Biochemist: The target is a transcription regulator TrmB N-terminal domain-containing protein: MKELSNRQRAVELLQKLGLKEYEAKCFVALWRLPKGTAKEISETSDVPRTRVYDAIQVLEAKGFVEVQHSNPQQFRAVSVDEAAETLRQKYESRTETLIEAIEDIEPAASDADEEVTHEVWSLSGGSAIANRTQQLIDSANQEIIFVVAREDALTEELLEYLRTVQQTGISILIGAVDEPLRSRVQNELPDVRTFVSGLEWLNGSPPNQSDEVTISLLLLVDQNTILVSSIHEKNNNESEKERAVFGRGFDNGLVVIVRRLMATGLQSTDDS

The starting nanobody, numbered sequentially along its chain, is: EVQLVESGGGLVQAGGSLRLSCVASGITISNRYMAWYRQPPGNERDWVATIWQDDTSYADSVKGRFTVSRDNAKNTLYLQMNSLEPEDTATYYCWDFNDAIWGQGTLVTVSS

Predicted complex (target, then binder):
Amino acid sequence: MKELSNRQRAVELLQKLGLKEYEAKCFVALWRLPKGTAKEISETSDVPRTRVYDAIQVLEAKGFVEVQHSNPQQFRAVSVDEAAETLRQKYESRTETLIEAIEDIEPAASDADEEVTHEVWSLSGGSAIANRTQQLIDSANQEIIFVVAREDALTEELLEYLRTVQQTGISILIGAVDEPLRSRVQNELPDVRTFVSGLEWLNGSPPNQSDEVTISLLLLVDQNTILVSSIHEKNNNESEKERAVFGRGFDNGLVVIVRRLMATGLQSTDDS
Amino acid sequence: EVQLVESGGGLVQAGGSLRLSCVASGITISNRYMAWYRQPPGNERDWVATIWQDDTSYADSVKGRFTVSRDNAKNTLYLQMNSLEPEDTATYYCWDFNDAIWGQGTLVTVSS
């Protein structure tokens, strides 16, 4: 029961990584064997024997299967580590080829005023938001003010980017919603100035507000670019819902609001 | 009403010094996050220096030459500018982060 469930999961994951169903089934069967003839693979995988040879040829061409030229021929899956490395390299190569293809596409003639200081854009998804956050931090020329409301917003990747930016001489201020979080930030980033933000309501919904949305992070770059991320806790048929809004322009209304929110903690410390 | 008024700009020869002042009214500047920015002719505003509590930060182009400080008794922010270069020519602005208020600016011209 547990092994059947793991087998099904492995087949599904391999399909998401680019194998066809029969190719995935044959590969998983070889992990169980761990070597066999086309007949043995067919019996273990429930792939029709007429289709096993074609699936194995694709797997061999992709570097996932070795062939022993015996009579009859025997096939063996490469190690998990080797297969994983081959997949990683293949996707990296595809990404580079995609980038080259896109760079050859001439943009439509949007006119010249790309500089729109009143637009606000949104992005969804934790990975996409993390990538954008790192992009904005990498682009800083003068200063970064960053308020974290959740401990899990402090990924090692984010910390590494902040350390890199710190070394370029950029001013970095990091607010945390409470003292334990501020202390952890200070320990990870000794050369960065930290403060308690006074924005504890960012760490979860206040009792009287909308029940489903918590703000995770506020970022201000060079006083004119912001990111605000939130997590929408809506279950049932949907898993994670992280969303972010971005704005650019010193006088952009959203940028002004975020600056004022951050200023609350910068005006005072916990003196009393 | 919060107001910031800069003064102390003028014409100076390269290698010279100037001290800019920013007098605040309507707020008490002690411990506030404040900054100096400058706008060279025909360019965007550039960050120069920040002061928050006892901490100061400087743009690379002015490190070692400029010093930001404040006098709480006079409610005044200062920028001491030494070893001035023609590239320092700009209108200098005092900025208060909390209220997002700029001063009117004071022009510094450094002749070669």

All structures and binding effects here come from computation rather than measurement.

The first mutant is Y33E/Y58R. The binder's Tyr33, in CDR1, hydrogen-bonds to target Glu143 and packs against Ile145, Leu173 and Leu266; its Tyr58, in CDR2, has no steady contact. I claim this binds better than the starting design, our reference. Do you agree?

Structural biologist: I disagree; it is predicted to bind worse, with no reliable pose. A glutamate would bring negative charge near target Glu143 and give up aromatic packing, though either substitution could be responsible.

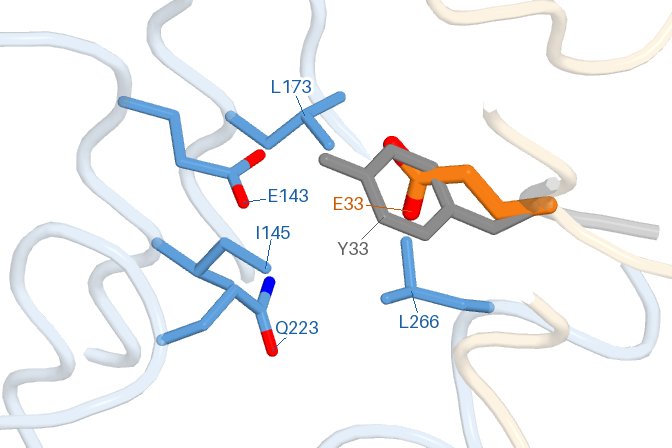
Y33E overlaid on the reference pose near target Glu143 and Ile145, with the old side chain gray, the new one orange and target residues blue. Only one of the repeated predictions is pictured each time, with dashes for its possible hydrogen bonds; some don't hold up in repeat predictions, and the text doesn't count them.

Biochemist: Y33F/D55E also alters the binder's Asp55, a CDR2 residue salt-bridged to target Arg193. Keep it or drop it?

Structural biologist: Drop it; predicted binding suffers and the placement becomes uncertain. Phenylalanine lacks the hydrogen-bonding hydroxyl and glutamate lengthens the acid, but their effects can't be separated here.

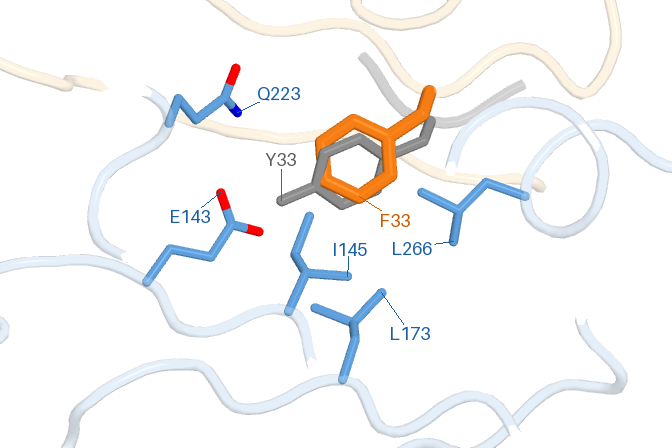
Y33F beside target Glu143, Ile145 and Leu173.

Biochemist: F97V/N98Q is in CDR3. The binder's Phe97 rests against target Ile145, Leu220, Gln223, Arg259, Met262, Ala263 and Leu266, while its Asn98 meets Ala263 and Gln267. Might this weaken binding?

Structural biologist: Yes, the prediction is a weaker binder without a settled pose. Valine may be too short for that largely hydrophobic patch, and glutamine could contribute too.

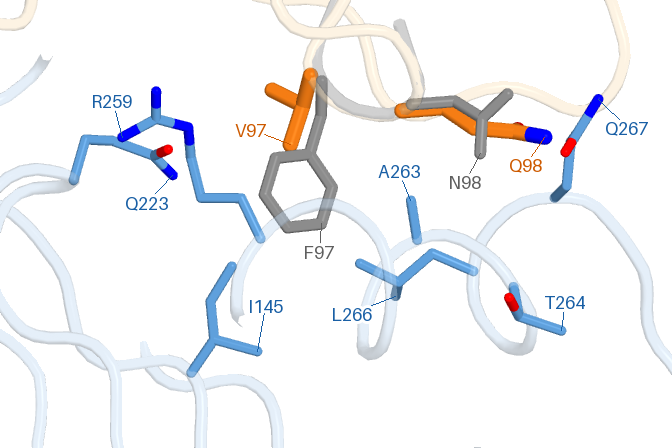
F97V/N98Q on the reference pose, near target Ile145, Ala263 and Gln267.

Biochemist: R32N/F97L replaces that same phenylalanine and the binder's Arg32, which only grazes target Gln267 from CDR1. Does it bind better?

Structural biologist: No, worse in the prediction, and it doesn't dock convincingly. Leucine offers less packing surface, but Arg32 might also support its own loop.

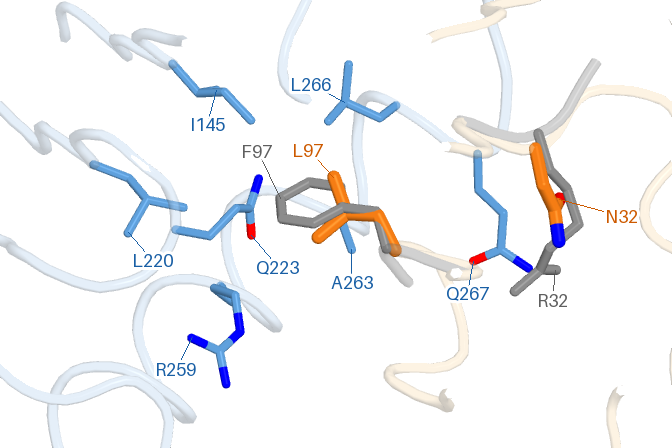
R32N/F97L overlaid near target Ile145, Leu220 and Gln267.

Biochemist: How would binding shift with F97A alone, removing the ring from that patch?

Structural biologist: It is expected to weaken, with no dependable pose. A methyl group presumably can't reach far enough to cover the target's hydrophobic side chains.

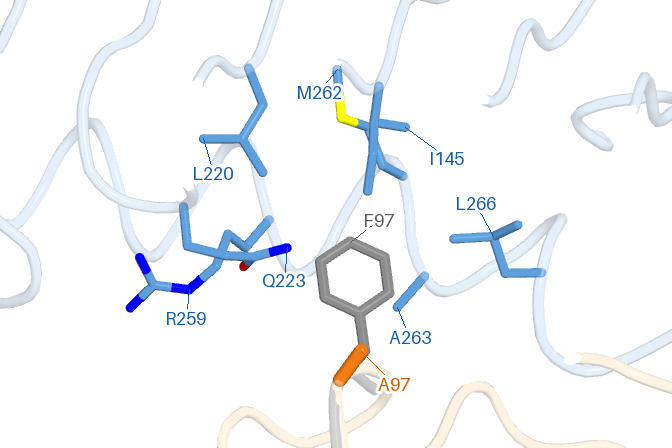
F97A on the reference pose, facing target Ile145, Leu220 and Met262.

Biochemist: R32V/Y33F changes the binder's peripheral arginine and its tyrosine bonded to target Glu143. Up, down or flat?

Structural biologist: Down, as computed, and the complex is poorly defined. Both mutants containing Y33F lose ground, casting suspicion on the missing hydroxyl, but each carries another substitution.

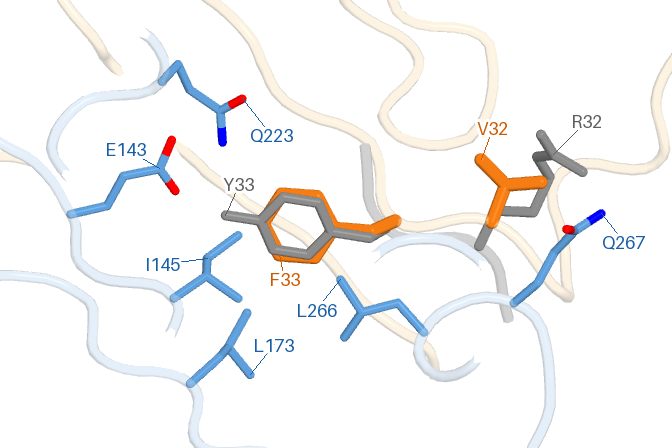
R32V/Y33F overlaid near target Glu143, Leu173 and Gln267.

Biochemist: D55N/F97L removes the binder's charge opposite target Arg193 and its ring on the hydrophobic patch. My claim is that it beats the reference.

Structural biologist: I disagree; predicted binding is about equal, so the reference stays. Asn55 still touches target Arg193, without the salt bridge, and Leu97 contacts Arg259 and Ala263. New hydrogen bonds may compensate, from binder Tyr33 to target Gln223 and from binder Asn98 to the backbone of target Ala263. Leucine can evidently be accommodated.

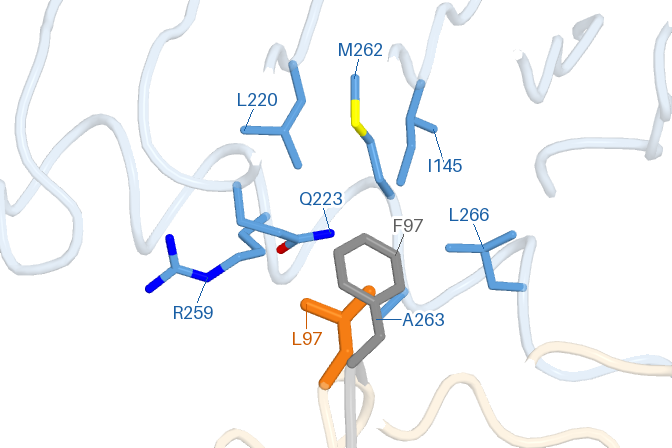
F97L among target Ile145, Arg259 and Ala263.

Biochemist: D55E/F97Y revisits that salt bridge and that patch. Would you keep it?

Structural biologist: I'd drop it; modelled binding suffers and no clear pose emerges. Burying a hydroxyl in the patch could be costly, or the longer acid could fit poorly.

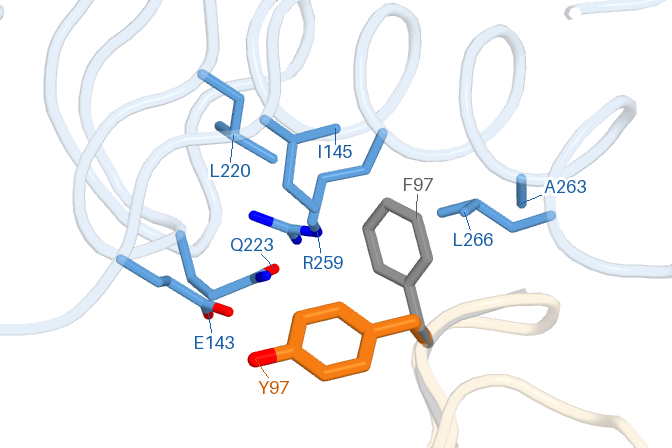
F97Y on the reference pose, near target Ile145, Leu220 and Gln223.

Biochemist: T50A/W52R is in CDR2. The binder's Thr50 brushes target Glu143, and its Trp52 packs on Leu173, Arg193, Phe195 and Leu266, also hydrogen-bonding to the Leu266 backbone. I wonder whether binding weakens.

Structural biologist: It does in the prediction, leaving the pose in doubt. Arginine seems ill-suited to hydrophobic surroundings beside target Arg193, although T50A isn't cleared.

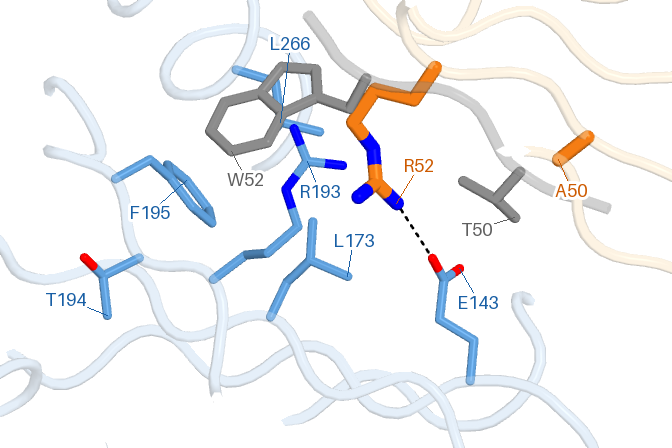
T50A/W52R near target Glu143, Leu173, Arg193 and Phe195.

Biochemist: In W95M/N98Y, the binder's Trp95 starts against target Gln223, Phe250 and Arg259, and its Asn98 against Ala263 and Gln267. Is binding better?

Structural biologist: No, it is computed to be worse, with no trustworthy placement. Methionine loses the broad ring, while tyrosine may crowd the target helix. Either could explain it.

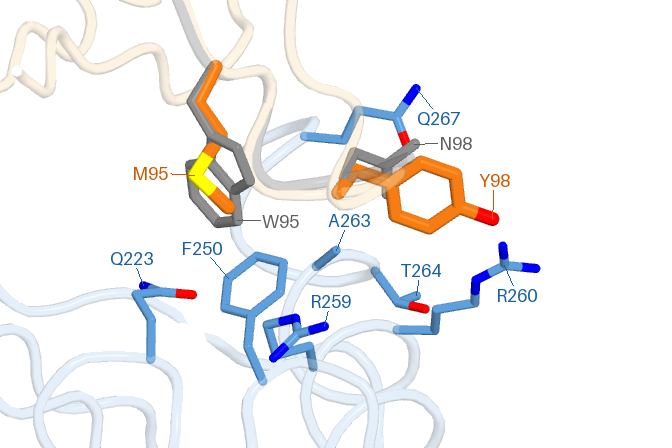
W95M/N98Y overlaid near target Phe250, Arg259 and Ala263.

Biochemist: How would binding respond to Y33F by itself, at the binder's link to target Glu143?

Structural biologist: It would likely weaken; the predicted pose is unreliable. Only the hydroxyl is gone, so its hydrogen bond probably matters beyond the ring's packing.

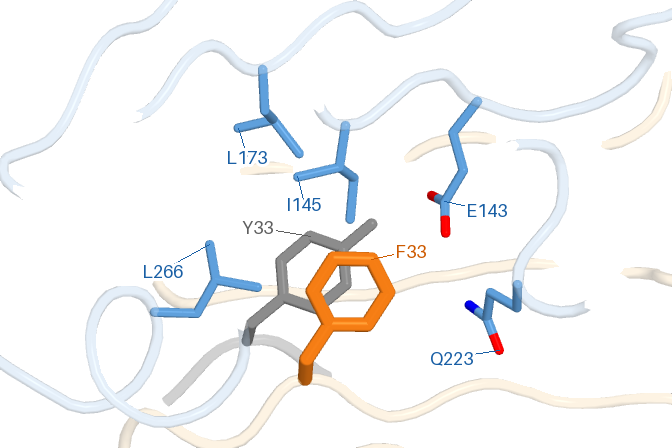
Y33F facing target Glu143, Gln223 and Leu266.

Biochemist: Y33P replaces both that ring and its hydroxyl. Up, down or flat?

Structural biologist: Down in the prediction, with no convincing arrangement. Proline can't supply the bond to target Glu143 either, and may distort CDR1.

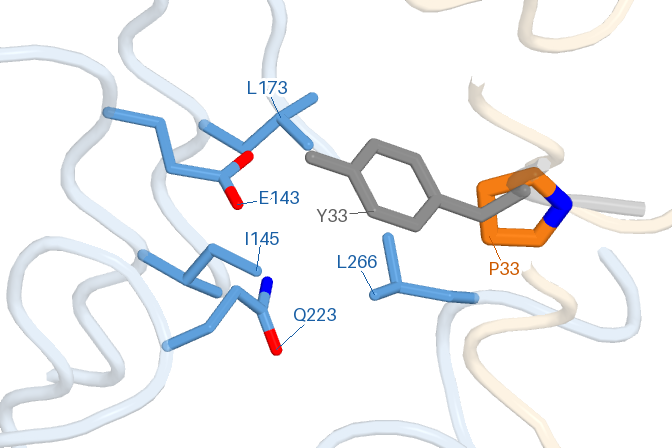
Y33P on the reference pose, near target Glu143, Ile145 and Leu173.

Biochemist: W52L/Q53R replaces the binder's tryptophan beside target Leu173, Arg193, Phe195 and Leu266, and its Gln53, which skims Thr269. I claim it binds better.

Structural biologist: I agree; predicted binding improves, making this the new reference. Leu52 packs on target Arg193 and Leu266, and Arg53 on Thr269. The pose shifts: binder Tyr37 and Arg45 replace Trp47 against target Gln142, and binder Ala100 reaches target Arg259. Binder Asp55 and Trp102 lose their packing on target Arg193 and Phe250, respectively. A smaller hydrophobe may let the nanobody settle differently, and arginine may suit the target's acidic tail, but neither is tested alone.

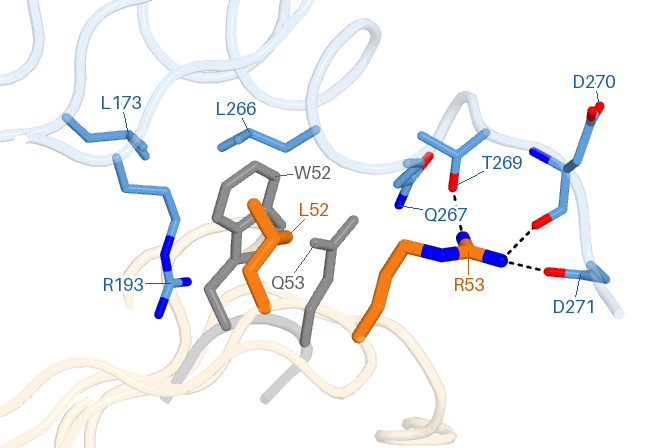
W52L/Q53R near target Arg193, Leu266, Thr269 and Asp270.

Biochemist: Now add F97L/A100G. The binder's Phe97 still covers the patch around target Ile145 and Leu220, and its Ala100 touches Phe250 and Arg259. Keep or drop?

Structural biologist: Keep it as the reference; computed binding improves. Leu97 packs on target Ile145, Arg259 and Ala263, and its backbone hydrogen-bonds to Arg259. Gly100 hardly reaches that arginine, but binder Trp95 gains packing on it, while binder Arg45 leaves target Gln142. Trimming CDR3 may allow a closer fit. F97L's mixed showing suggests its effect depends on the accompanying substitutions.

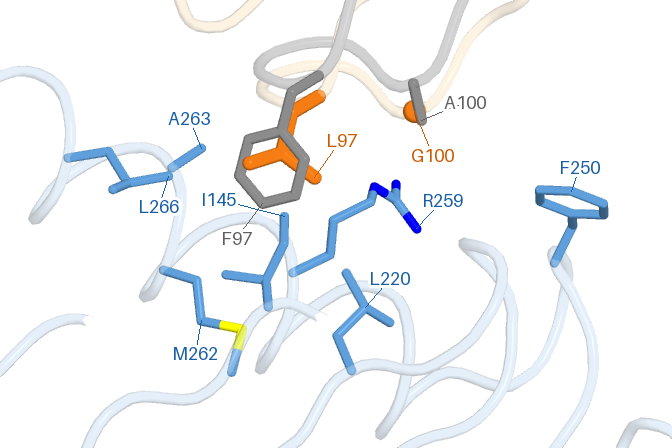
F97L/A100G near target Ile145, Phe250, Arg259 and Ala263.

Biochemist: T56L/G100F changes two light contacts, binder Thr56 with target Arg193 and binder Gly100 with target Arg259. Could this be a weaker binder?

Structural biologist: Yes, far weaker by prediction, with no credible pose. Phenylalanine may crowd the target or disturb the CDR3 turn, though T56L could share the blame.

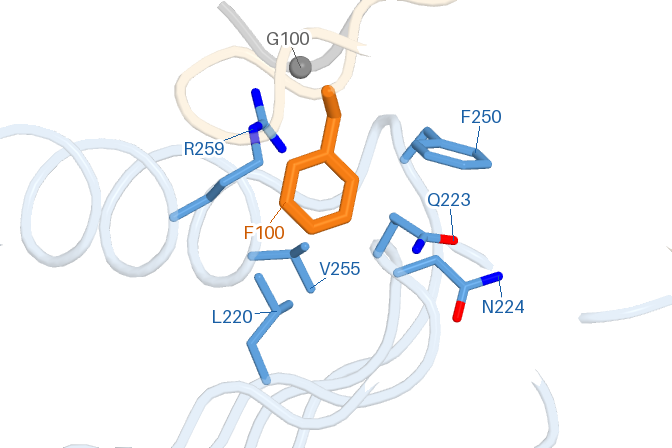
G100F on the reference pose, near target Gln223, Phe250 and Arg259.

Biochemist: The binder's Asn98 now packs on target Ala263 and hydrogen-bonds to Gln267. Does N98G bind better?

Structural biologist: Yes, it is predicted to, and it becomes the reference. Gly98 only brushes target Arg260 and Ala263, and binder Leu97 loses its backbone hydrogen bond. However, binder Ser57 gains a hydrogen bond to target Arg193, and binder Trp102 returns to target Phe250. Less bulk or more backbone freedom probably helps the rest seat, consistent with the poorer mutants carrying glutamine or tyrosine here.

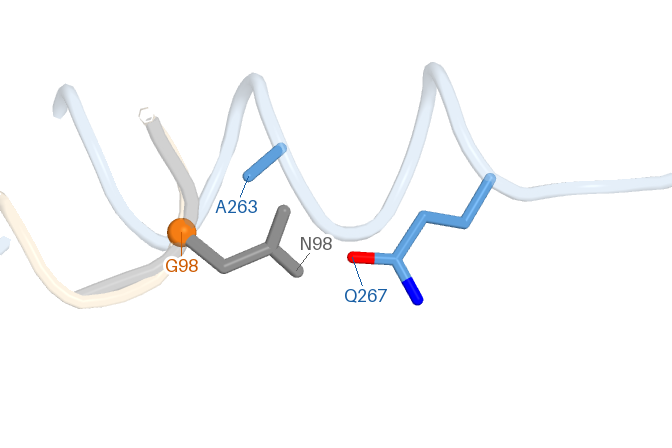
N98G beside target Ala263 and Gln267.

Biochemist: How would binding shift with L97M, where the binder's leucine touches target Ile145, Arg259 and Ala263?

Structural biologist: The prediction is essentially unchanged, so leucine stays. Met97 contacts target Gln223, Arg259, Ala263 and Leu266, and the pose moves. Binder Tyr33 trades packing on target Ile145 and Leu173 for hydrogen bonds to Gln223 and, through its own backbone, Gln267. Binder Trp47 replaces Tyr37 at target Gln142. The gains and losses apparently cancel.

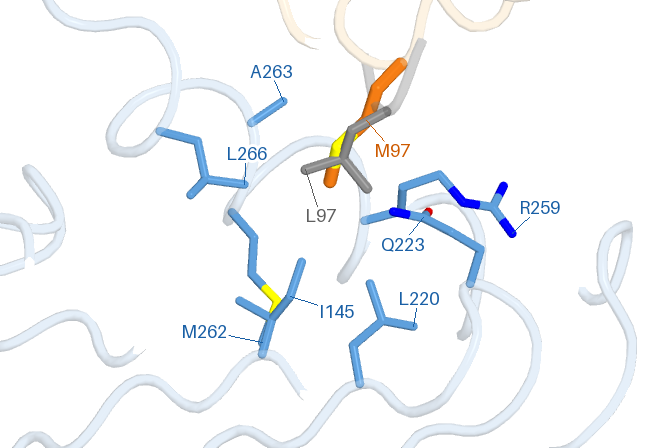
L97M among target Gln223, Arg259, Ala263 and Leu266.

Biochemist: Which design is best overall?

Structural biologist: The one carrying W52L/Q53R/F97L/N98G/A100G, with a confidently modelled interface and far better predicted binding than the start: EVQLVESGGGLVQAGGSLRLSCVASGITISNRYMAWYRQPPGNERDWVATILRDDTSYADSVKGRFTVSRDNAKNTLYLQMNSLEPEDTATYYCWDLGDGIWGQGTLVTVSS

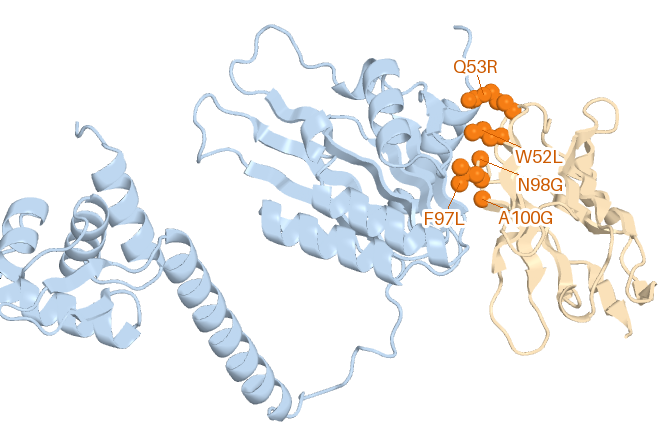
The final complex, with the target pale blue, the binder pale orange and side chains differing from the start as orange spheres.

Biochemist: So what does this target want from a binder?

Structural biologist: The predictions favor tyrosine at binder position 33, hydrogen-bonding to target Glu143 while covering Ile145, Leu173 and Leu266. They favor a sizeable hydrophobe at binder 97, leucine or methionine, against target Arg259 and Ala263, with small, flexible glycines at binder 98 and 100. In CDR2, they favor Leu52 on target Leu266 paired with Arg53, which finally hydrogen-bonds to that residue's backbone.

Other modelled supports are never varied alone. Binder Trp95 and Trp102 cover target Gln223 and Phe250, binder Tyr37 hydrogen-bonds to target Glu143 and Gln223, and binder Trp47 rests on target Ile170 and Ser171. Binder Ser57 and the Asp55 backbone hydrogen-bond to target Arg193.

The predictions most clearly disfavor losing the binder's Tyr33 hydroxyl or shrinking position 97 to alanine. With less certainty, because the evidence comes from paired substitutions, they also disfavor arginine at 52, methionine at 95 and bulky side chains at 98 or 100.